# Reading the interface of a minibinder for a Colwelliaceae HPF/RaiA protein

The target was an HPF/RaiA family ribosome-associated protein from Colwelliaceae, or possibly one domain of it.

Target sequence: MKIKVQNDLIDIDQSITEYIQRMLRLGLSKYSTNISSINFLVSRVKEQRDKDDKHCVLTITLVNRENIVAEETQPDLNFAIDRVIQKATRKITRKLLS

The site centred on a helical stretch of the target, from Phe79 to Leu97, that mixed hydrophobic side chains with Arg83, Arg90 and Arg94. Beside it lay strand residues Glu72 to Gln74 and loop residues including Lys30, Tyr31 and Asp53. The starting design was a 77-residue minibinder that met this surface with two helices.

Starting sequence: SEEEEKLEKAISFAAWAIAELKRWRRSNRAQFKRWRAAGGKDKKLLRQLLEEKGDIKSTLALAEEKYAELLAKRAAQ

The predicted pose of the binder on its target:
Amino acid sequence: MKIKVQNDLIDIDQSITEYIQRMLRLGLSKYSTNISSINFLVSRVKEQRDKDDKHCVLTITLVNRENIVAEETQPDLNFAIDRVIQKATRKITRKLLS
Amino acid sequence: SEEEEKLEKAISFAAWAIAELKRWRRSNRAQFKRWRAAGGKDKKLLRQLLEEKGDIKSTLALAEEKYAELLAKRAAQ
């Protein structure tokens, strides 16, 4: 299970990248034999000056070559990460249940 | 056999999925309670919580249906 994190936030240091990697490994560990790769992109939403929303895109490639994409936008980065992992987990669960 | 092993793994996964989805349902319900206590004014959060609620409900129904199917298959062997 290969994990790649793309961090476009200006103010985020390397410890946030390590945190995201840890959360992805923990949150997706149950599916590890079904996952080929994980790509995570975090960026700042620049539509409004007074809002500091973070946008997360989690792309998971399964061993059967299907892709799962989940997105979440929140002002709190940790909440966005948690929610996007939960969304992806439910999508993978639906695929594995069939 | 390989087929029996696959069946037991599928049963175990479905059971695990049901338990996790019930945990997520409790968490979603708690988030609705907090949203109301905060005044019920964040409409973006409300939409997100409603979408999450529906997704959890439908996924749990699928997991329970699959679990019942798999148990019946095991009993027929």
């Amino acid at each position: 299970m290969k994990i790649k994190v793309q961090n476009d936030l200006i103010d985020i240091d390397q410890s946030i990248t390590e945190y995201i990697q840890r959360m992805l490994r923990l949150g997706l560990s149950k599916y590890s034999t079904n996952i080929s790769s994980i790509n995570f992109l975090v960026s700042r939403v620049k539509e409004q000056r007074d809002k500091d929303d973070k946008h997360c895109v989690l792309t998971i490639t399964l061993v059967n070559r299907e892709n799962i994409v989940a997105e979440e936008t929140q002002p709190d980065l940790n909440f966005a990460i948690d929610r996007v992992i939960q969304k992806a987990t439910r999508k993978i669960t639906r695929k594995l249940l069939s | 056999s390989e087929e029996e092993e696959k069946l037991e793994k599928a049963i175990s996964f479905a059971a695990w999925a049901i338990a996790e989805l019930k945990r997520w349902r409790r968490s979603n319900r708690a988030q609705f309670k907090r949203w109301r206590a905060a005044g019920g004014k964040d409409k973006k959060l409300l939409r997100q919580l409603l979408e999450e609620k529906g997704d959890i409900k439908s996924t749990l129904a699928l997991a329970e249906e699959k679990y019942a199917e798999l148990l019946a298959k095991r009993a027929a062997q």

All structures and binding outcomes here were computational predictions, and none was measured. A script chose the mutations, and each mutant was compared with the parent, meaning the best design up to that point. Mutations always refer to the binder.

## The Asp53 loop and the hydrophobic patch

K44R, in helix 2, was expected to be a stronger binder than the starting design. Lysine had only grazed the target's Asp53 and Thr73, whereas arginine formed a salt bridge with Asp53. Its longer reach and broad guanidinium group may have helped in this setting. This mutant became the parent.

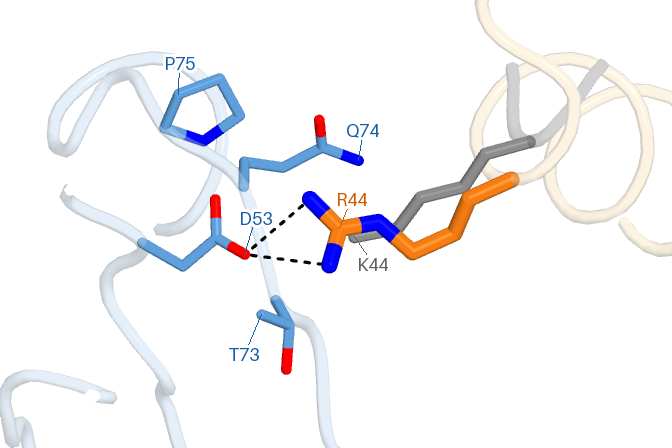
K44R beside target Asp53, Thr73, Gln74 and Pro75, with the old side chain gray, the new one orange and target residues blue. In every panel, a dashed line is a polar contact in that particular model; the text goes by what most predictions agree on, which may be fewer bonds.

With F13R in helix 1, the prediction was a far weaker binder. Phenylalanine had nestled against the target's Tyr31, Thr93, Leu96 and Leu97, while arginine merely brushed Leu96. The binder's Leu62 also lost its packing against target Arg94, although its Glu20 gained a salt bridge to target Lys30. Trading an aromatic ring for a charge probably left this largely hydrophobic patch poorly covered.

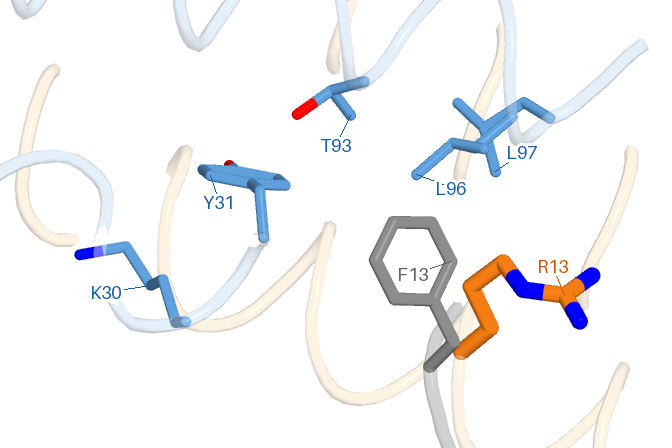
F13R with target Lys30, Tyr31, Thr93, Leu96 and Leu97.

## Around Arg90 and Arg94

The helix 2 mutant T59E was expected to be a weaker binder. Threonine had both packed against and hydrogen-bonded to target Arg94. Glutamate formed a salt bridge with target Arg90 instead, and the binder's Ser58 and Leu62 lost their hold on Arg94 too. New contacts appeared elsewhere, but neither they nor the salt bridge seemed to make up for that loss.

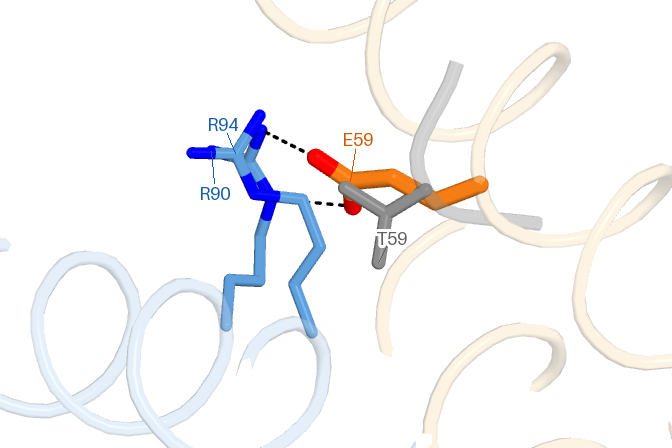
T59E with target Arg90 and Arg94.

For D55E, one turn earlier, a far weaker binder was predicted. Aspartate had formed a salt bridge with target Arg90, but the mutant could not be placed reliably on the target, leaving no new contacts to interpret. The charge was unchanged, so the extra methylene may have been hard to accommodate.

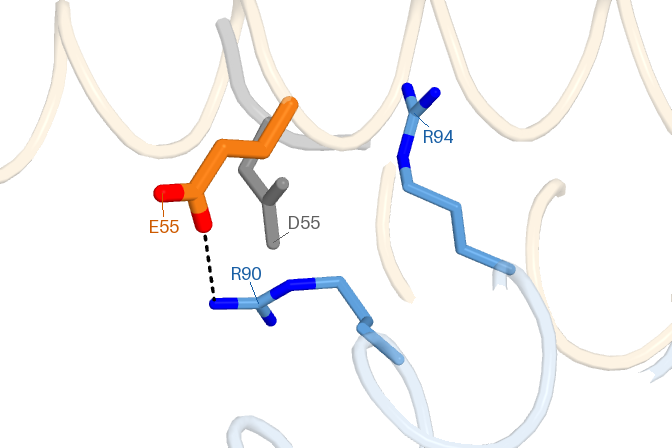
D55E with target Arg90 and Arg94.

L21M, in helix 1, was expected to bind about as well as the parent. Both leucine and methionine lay against target Arg90. An arginine's aliphatic stem offers a surface for hydrophobic packing, and either side chain apparently served. The parent stayed as it was.

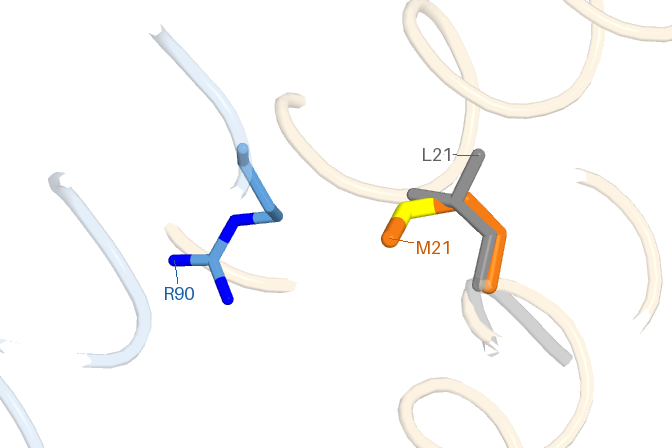
L21M next to target Arg90.

## The two ends of the target helix

Q31H was expected to be a stronger binder. This helix 1 position rested on target Phe79 before and after, and the binder's Gln48 gained a hydrogen bond to the backbone of target Thr73. A small local adjustment may have helped, but the contacts did not establish a special role for the histidine ring. The mutation was carried forward.

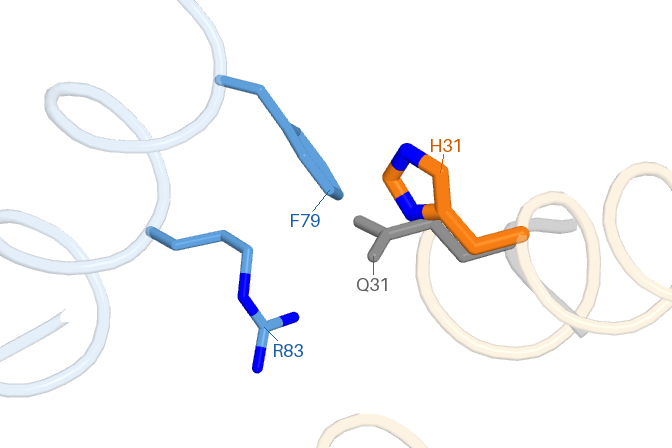
Q31H with target Phe79 and Arg83.

A weaker binder was the prediction for A17V, also in helix 1. Alanine had made only glancing contact with target Thr93, and valine packed against it, so the added contact did not explain the result. Valine's beta branch is less favorable in a helix and might also have crowded the interface.

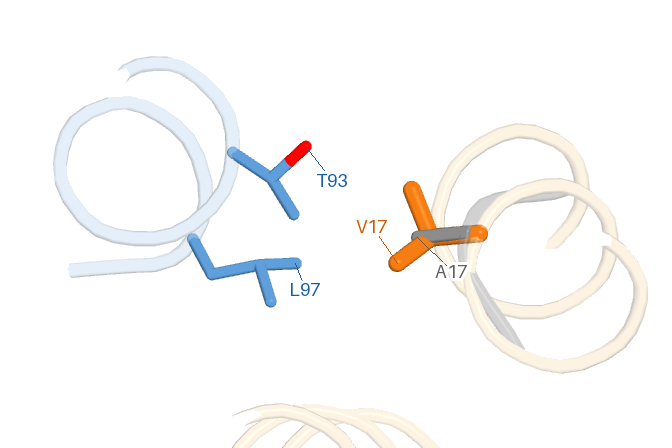
A17V with target Thr93 and Leu97.

L45M, in helix 2, was expected to be a weaker binder than the parent. Methionine kept leucine's contact with target Phe79, but the binder's Gln48 lost its hydrogen bond to the target's Thr73 backbone, and its own backbone lost one to target Arg83. The branched, less flexible leucine may have seated this part of the helix better.

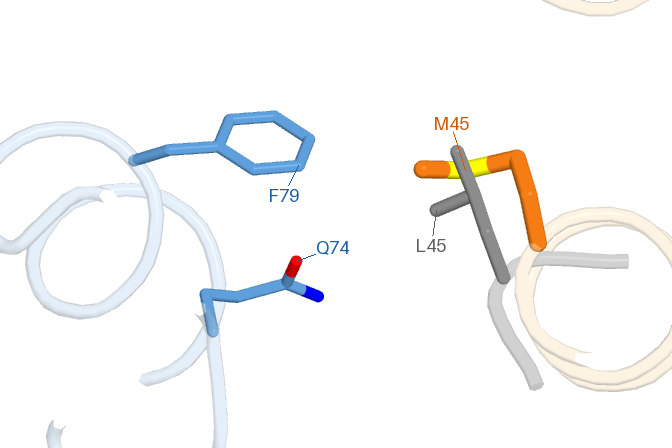
L45M with target Gln74 and Phe79.

## Gln86, Thr89 and the flanking loops

The triple mutant W24Q/H31Y/E64Q was expected to be a stronger binder. In helix 1, Trp24 had lain across the target's Gln86, Thr89 and Arg90. Glutamine kept the packing against Gln86 and hydrogen-bonded to Thr89 and Arg90, a plausible match for this polar surface. The binder's Tyr31 rested on target Phe79 as histidine had, and position 64 in helix 2 had no lasting target contact in either form. No single mutation could be credited, and all three passed into the new parent.

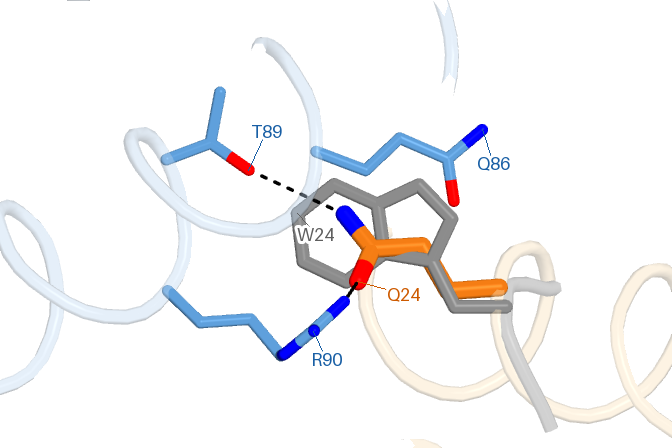
W24Q with target Gln86, Thr89 and Arg90.

R23Q/Q24L/R44W was predicted to be a far weaker binder. Position 23 lost a faint contact with target Gln86. Leu24 packed against target Gln86 and Arg90, but its side chain could not make glutamine's hydrogen bonds. Trp44 lay on target Thr73 and Gln74, giving up the Asp53 salt bridge, and the binder's Gln48 lost its hydrogen bonds to those same strand residues. Losing polar pairings in both regions probably hurt, despite new salt bridges elsewhere, though the blame could not be divided among the mutations.

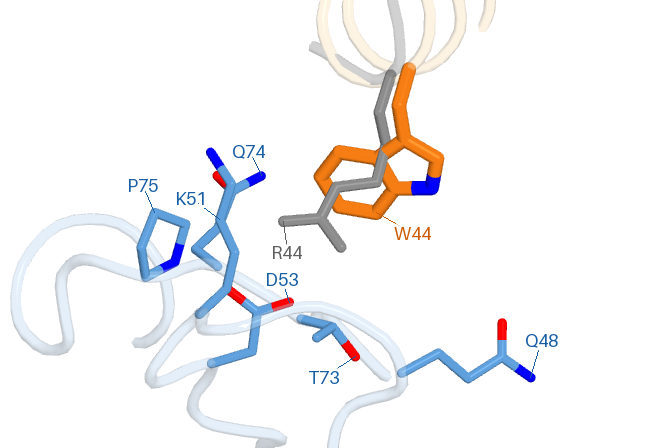
R44W with target Gln48, Lys51, Asp53, Thr73, Gln74 and Pro75.

Next came W16F/Y31G/R44K, which was expected to be neither a stronger nor a weaker binder, and so was not kept. Phe16, in helix 1, retained tryptophan's contacts with the target's Lys30 and Tyr31. Gly31 no longer engaged target Phe79. Lys44 only skimmed target Asp53, but it also lacked arginine's close approach to the like-charged target Lys51. Meanwhile, the binder's Phe13 and Thr59 gained packing against target Thr93. Gains may have offset losses, but neither the ring at 31 nor the salt bridge at 44 looked indispensable.

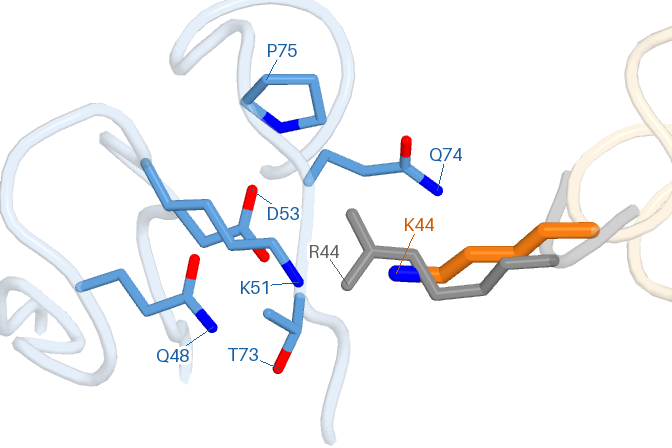
R44K with target Gln48, Lys51, Asp53, Thr73, Gln74 and Pro75.

W16Q alone left predicted binding essentially unchanged, and the parent was retained. Glutamine gave up tryptophan's packing against the target's Lys30 and Tyr31, while the binder's Glu20 picked up a salt bridge with Lys30. Either the tryptophan contributed little or nearby contacts compensated. The bond from binder Gln48 to the target's Thr73 backbone disappeared here too, suggesting that its loss alone was a poor guide to outcome.

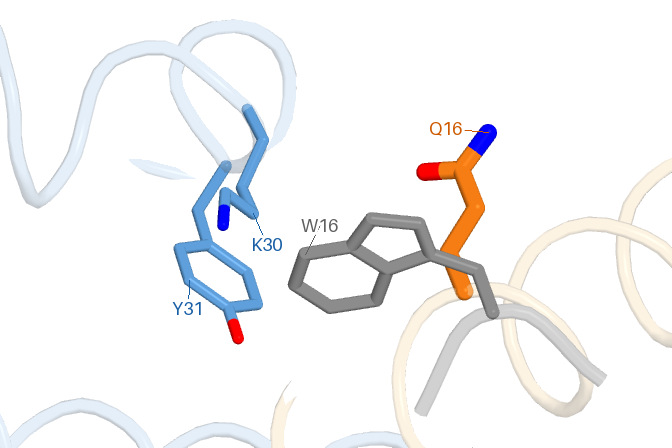
W16Q with target Lys30 and Tyr31.

## Along the binder's second helix

E52T was expected to be a comparable binder to the parent. Glutamate's salt bridge with target Arg83 became a hydrogen bond from threonine, so a neutral polar partner seemed sufficient. The mutation was not adopted.

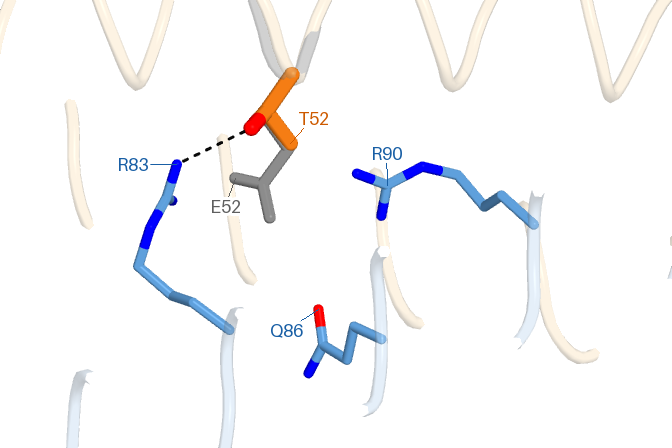
E52T with target Arg83, Gln86 and Arg90.

For A63I, predicted binding was about the same, and alanine stayed. It had sat just within reach of target Leu97, whereas isoleucine packed against both Thr93 and Leu97. The chemistry suited that surface, but covering more of it brought no evident benefit.

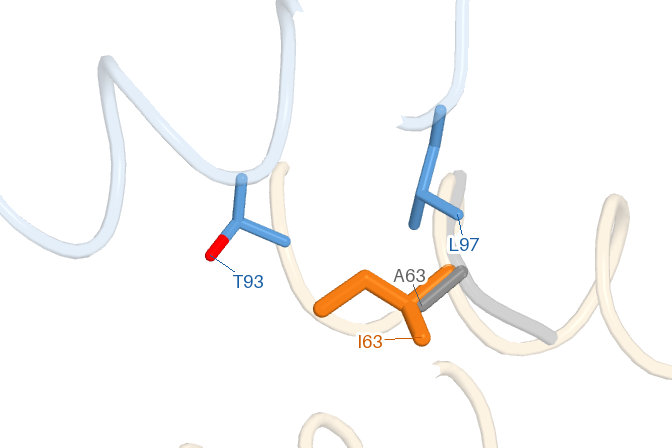
A63I with target Thr93 and Leu97.

A63P was expected to match the parent as well, and was also set aside. Proline pressed against target Leu97, while the binder's Lys66 lost contact with that residue. Proline usually disrupts helices, so its tolerance, perhaps an even exchange of contacts, said little about how well this mutant would fold.

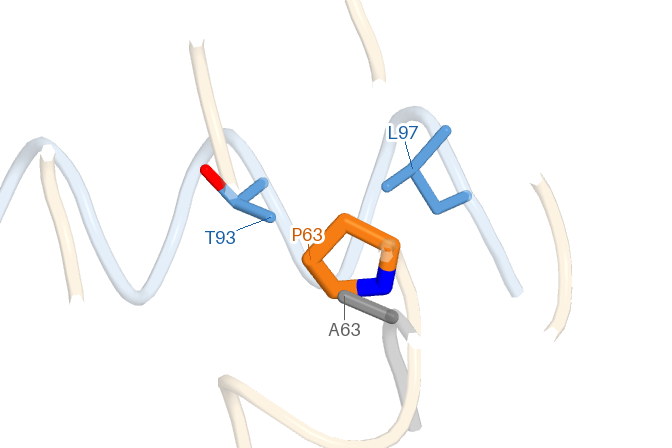
A63P with target Thr93 and Leu97.

With Q48R, the expectation was an equally good binder. The binder's glutamine had hydrogen-bonded to the target's Thr73 backbone and Gln74, and through its own backbone to Arg83. Arginine replaced these with a salt bridge to target Glu72, while the binder's Ser27, Tyr31 and Glu52 made new contacts with Arg83. One polar arrangement apparently substituted for another, and the parent kept glutamine.

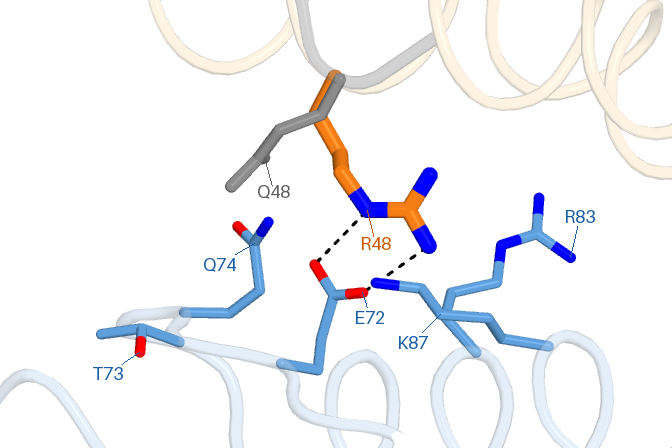
Q48R with target Glu72, Thr73, Gln74, Arg83 and Lys87.

D55S was predicted to bind much like the parent, which remained in place. By this stage, aspartate packed against target Arg90 and formed salt bridges with both Arg90 and Arg94. Serine offered a hydrogen bond to Arg90, and the binder's Glu52 gained packing against target Arg83 and Lys87. Set beside D55E, this suggested that a short side chain mattered more than a negative charge.

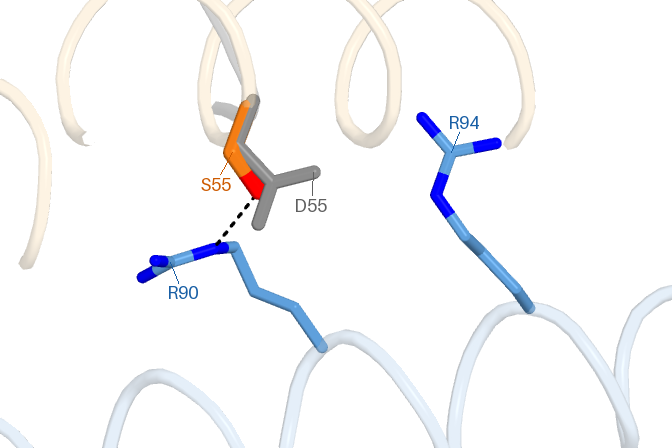
D55S with target Arg90 and Arg94.

## Helix 1 opposite Thr89 and Phe79

The Q24Y mutant was expected to be a far weaker binder. Tyrosine packed against target Gln86 and Arg90 and still hydrogen-bonded to Thr89, but glutamine's hydrogen bond to Arg90 was gone. A new bond from binder Tyr31 to target Asp82 did not rescue it. Tryptophan and leucine had also lacked the Arg90 bond, so a slim amide able to reach both Thr89 and Arg90 probably fitted best.

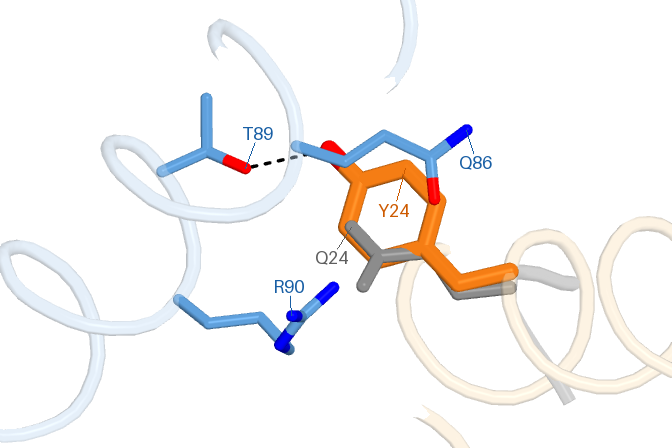
Q24Y with target Gln86, Thr89 and Arg90.

Y31L came out with no real change in expected binding and was not carried forward. Leucine rested on target Phe79 just as tyrosine had, suggesting that this contact did not require an aromatic side chain.

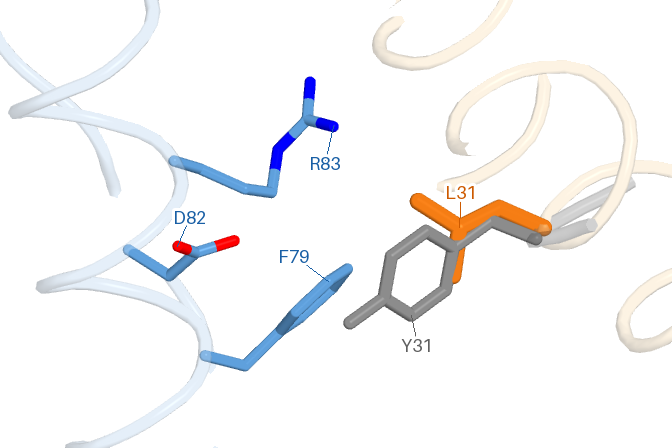
Y31L with target Phe79, Asp82 and Arg83.

## The complete interface

The best design overall was the parent established by W24Q/H31Y/E64Q, which differed from the start by W24Q/Q31Y/K44R/E64Q. It was expected to be a far stronger binder than the starting design, and its interface was predicted with confidence.

Final sequence: SEEEEKLEKAISFAAWAIAELKRQRRSNRAYFKRWRAAGGKDKRLLRQLLEEKGDIKSTLALAQEKYAELLAKRAAQ

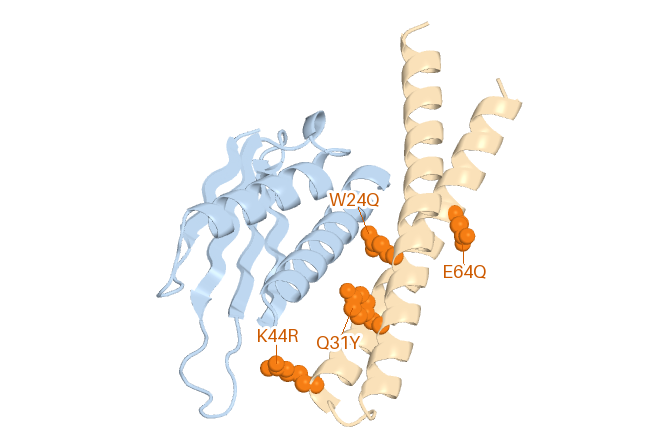
The final complex, with the target pale blue, the binder pale orange and side chains that differ from the start shown as orange spheres.

The predictions favored a hydrophobic anchor with well-fitted polar contacts beside it. Binder Phe13 covered the target's Tyr31, Leu96 and Leu97, and Gln24 hydrogen-bonded to target Thr89 and Arg90. A short polar residue at 55, aspartate or serine, suited target Arg90, while Thr59 worked with Ser58 and Leu62 to hold target Arg94. Near target Phe79, leucine was preferred to methionine at 45 and alanine's small size was preferred at 17, opposite target Thr93. Arginine at 44, paired with target Asp53, was helpful when introduced but did not appear essential.

Binder positions 16, 21, 31, 48, 52 and 63 tolerated alternatives. The changes to avoid, according to the predictions, were arginine at 13, valine at 17, a bulky ring at 24, and glutamate at 55 or 59. Leucine at 24 and tryptophan at 44 were suspect, though only tried in combination. Despite the target's many arginines, side-chain length and placement seemed to count for more than added negative charge.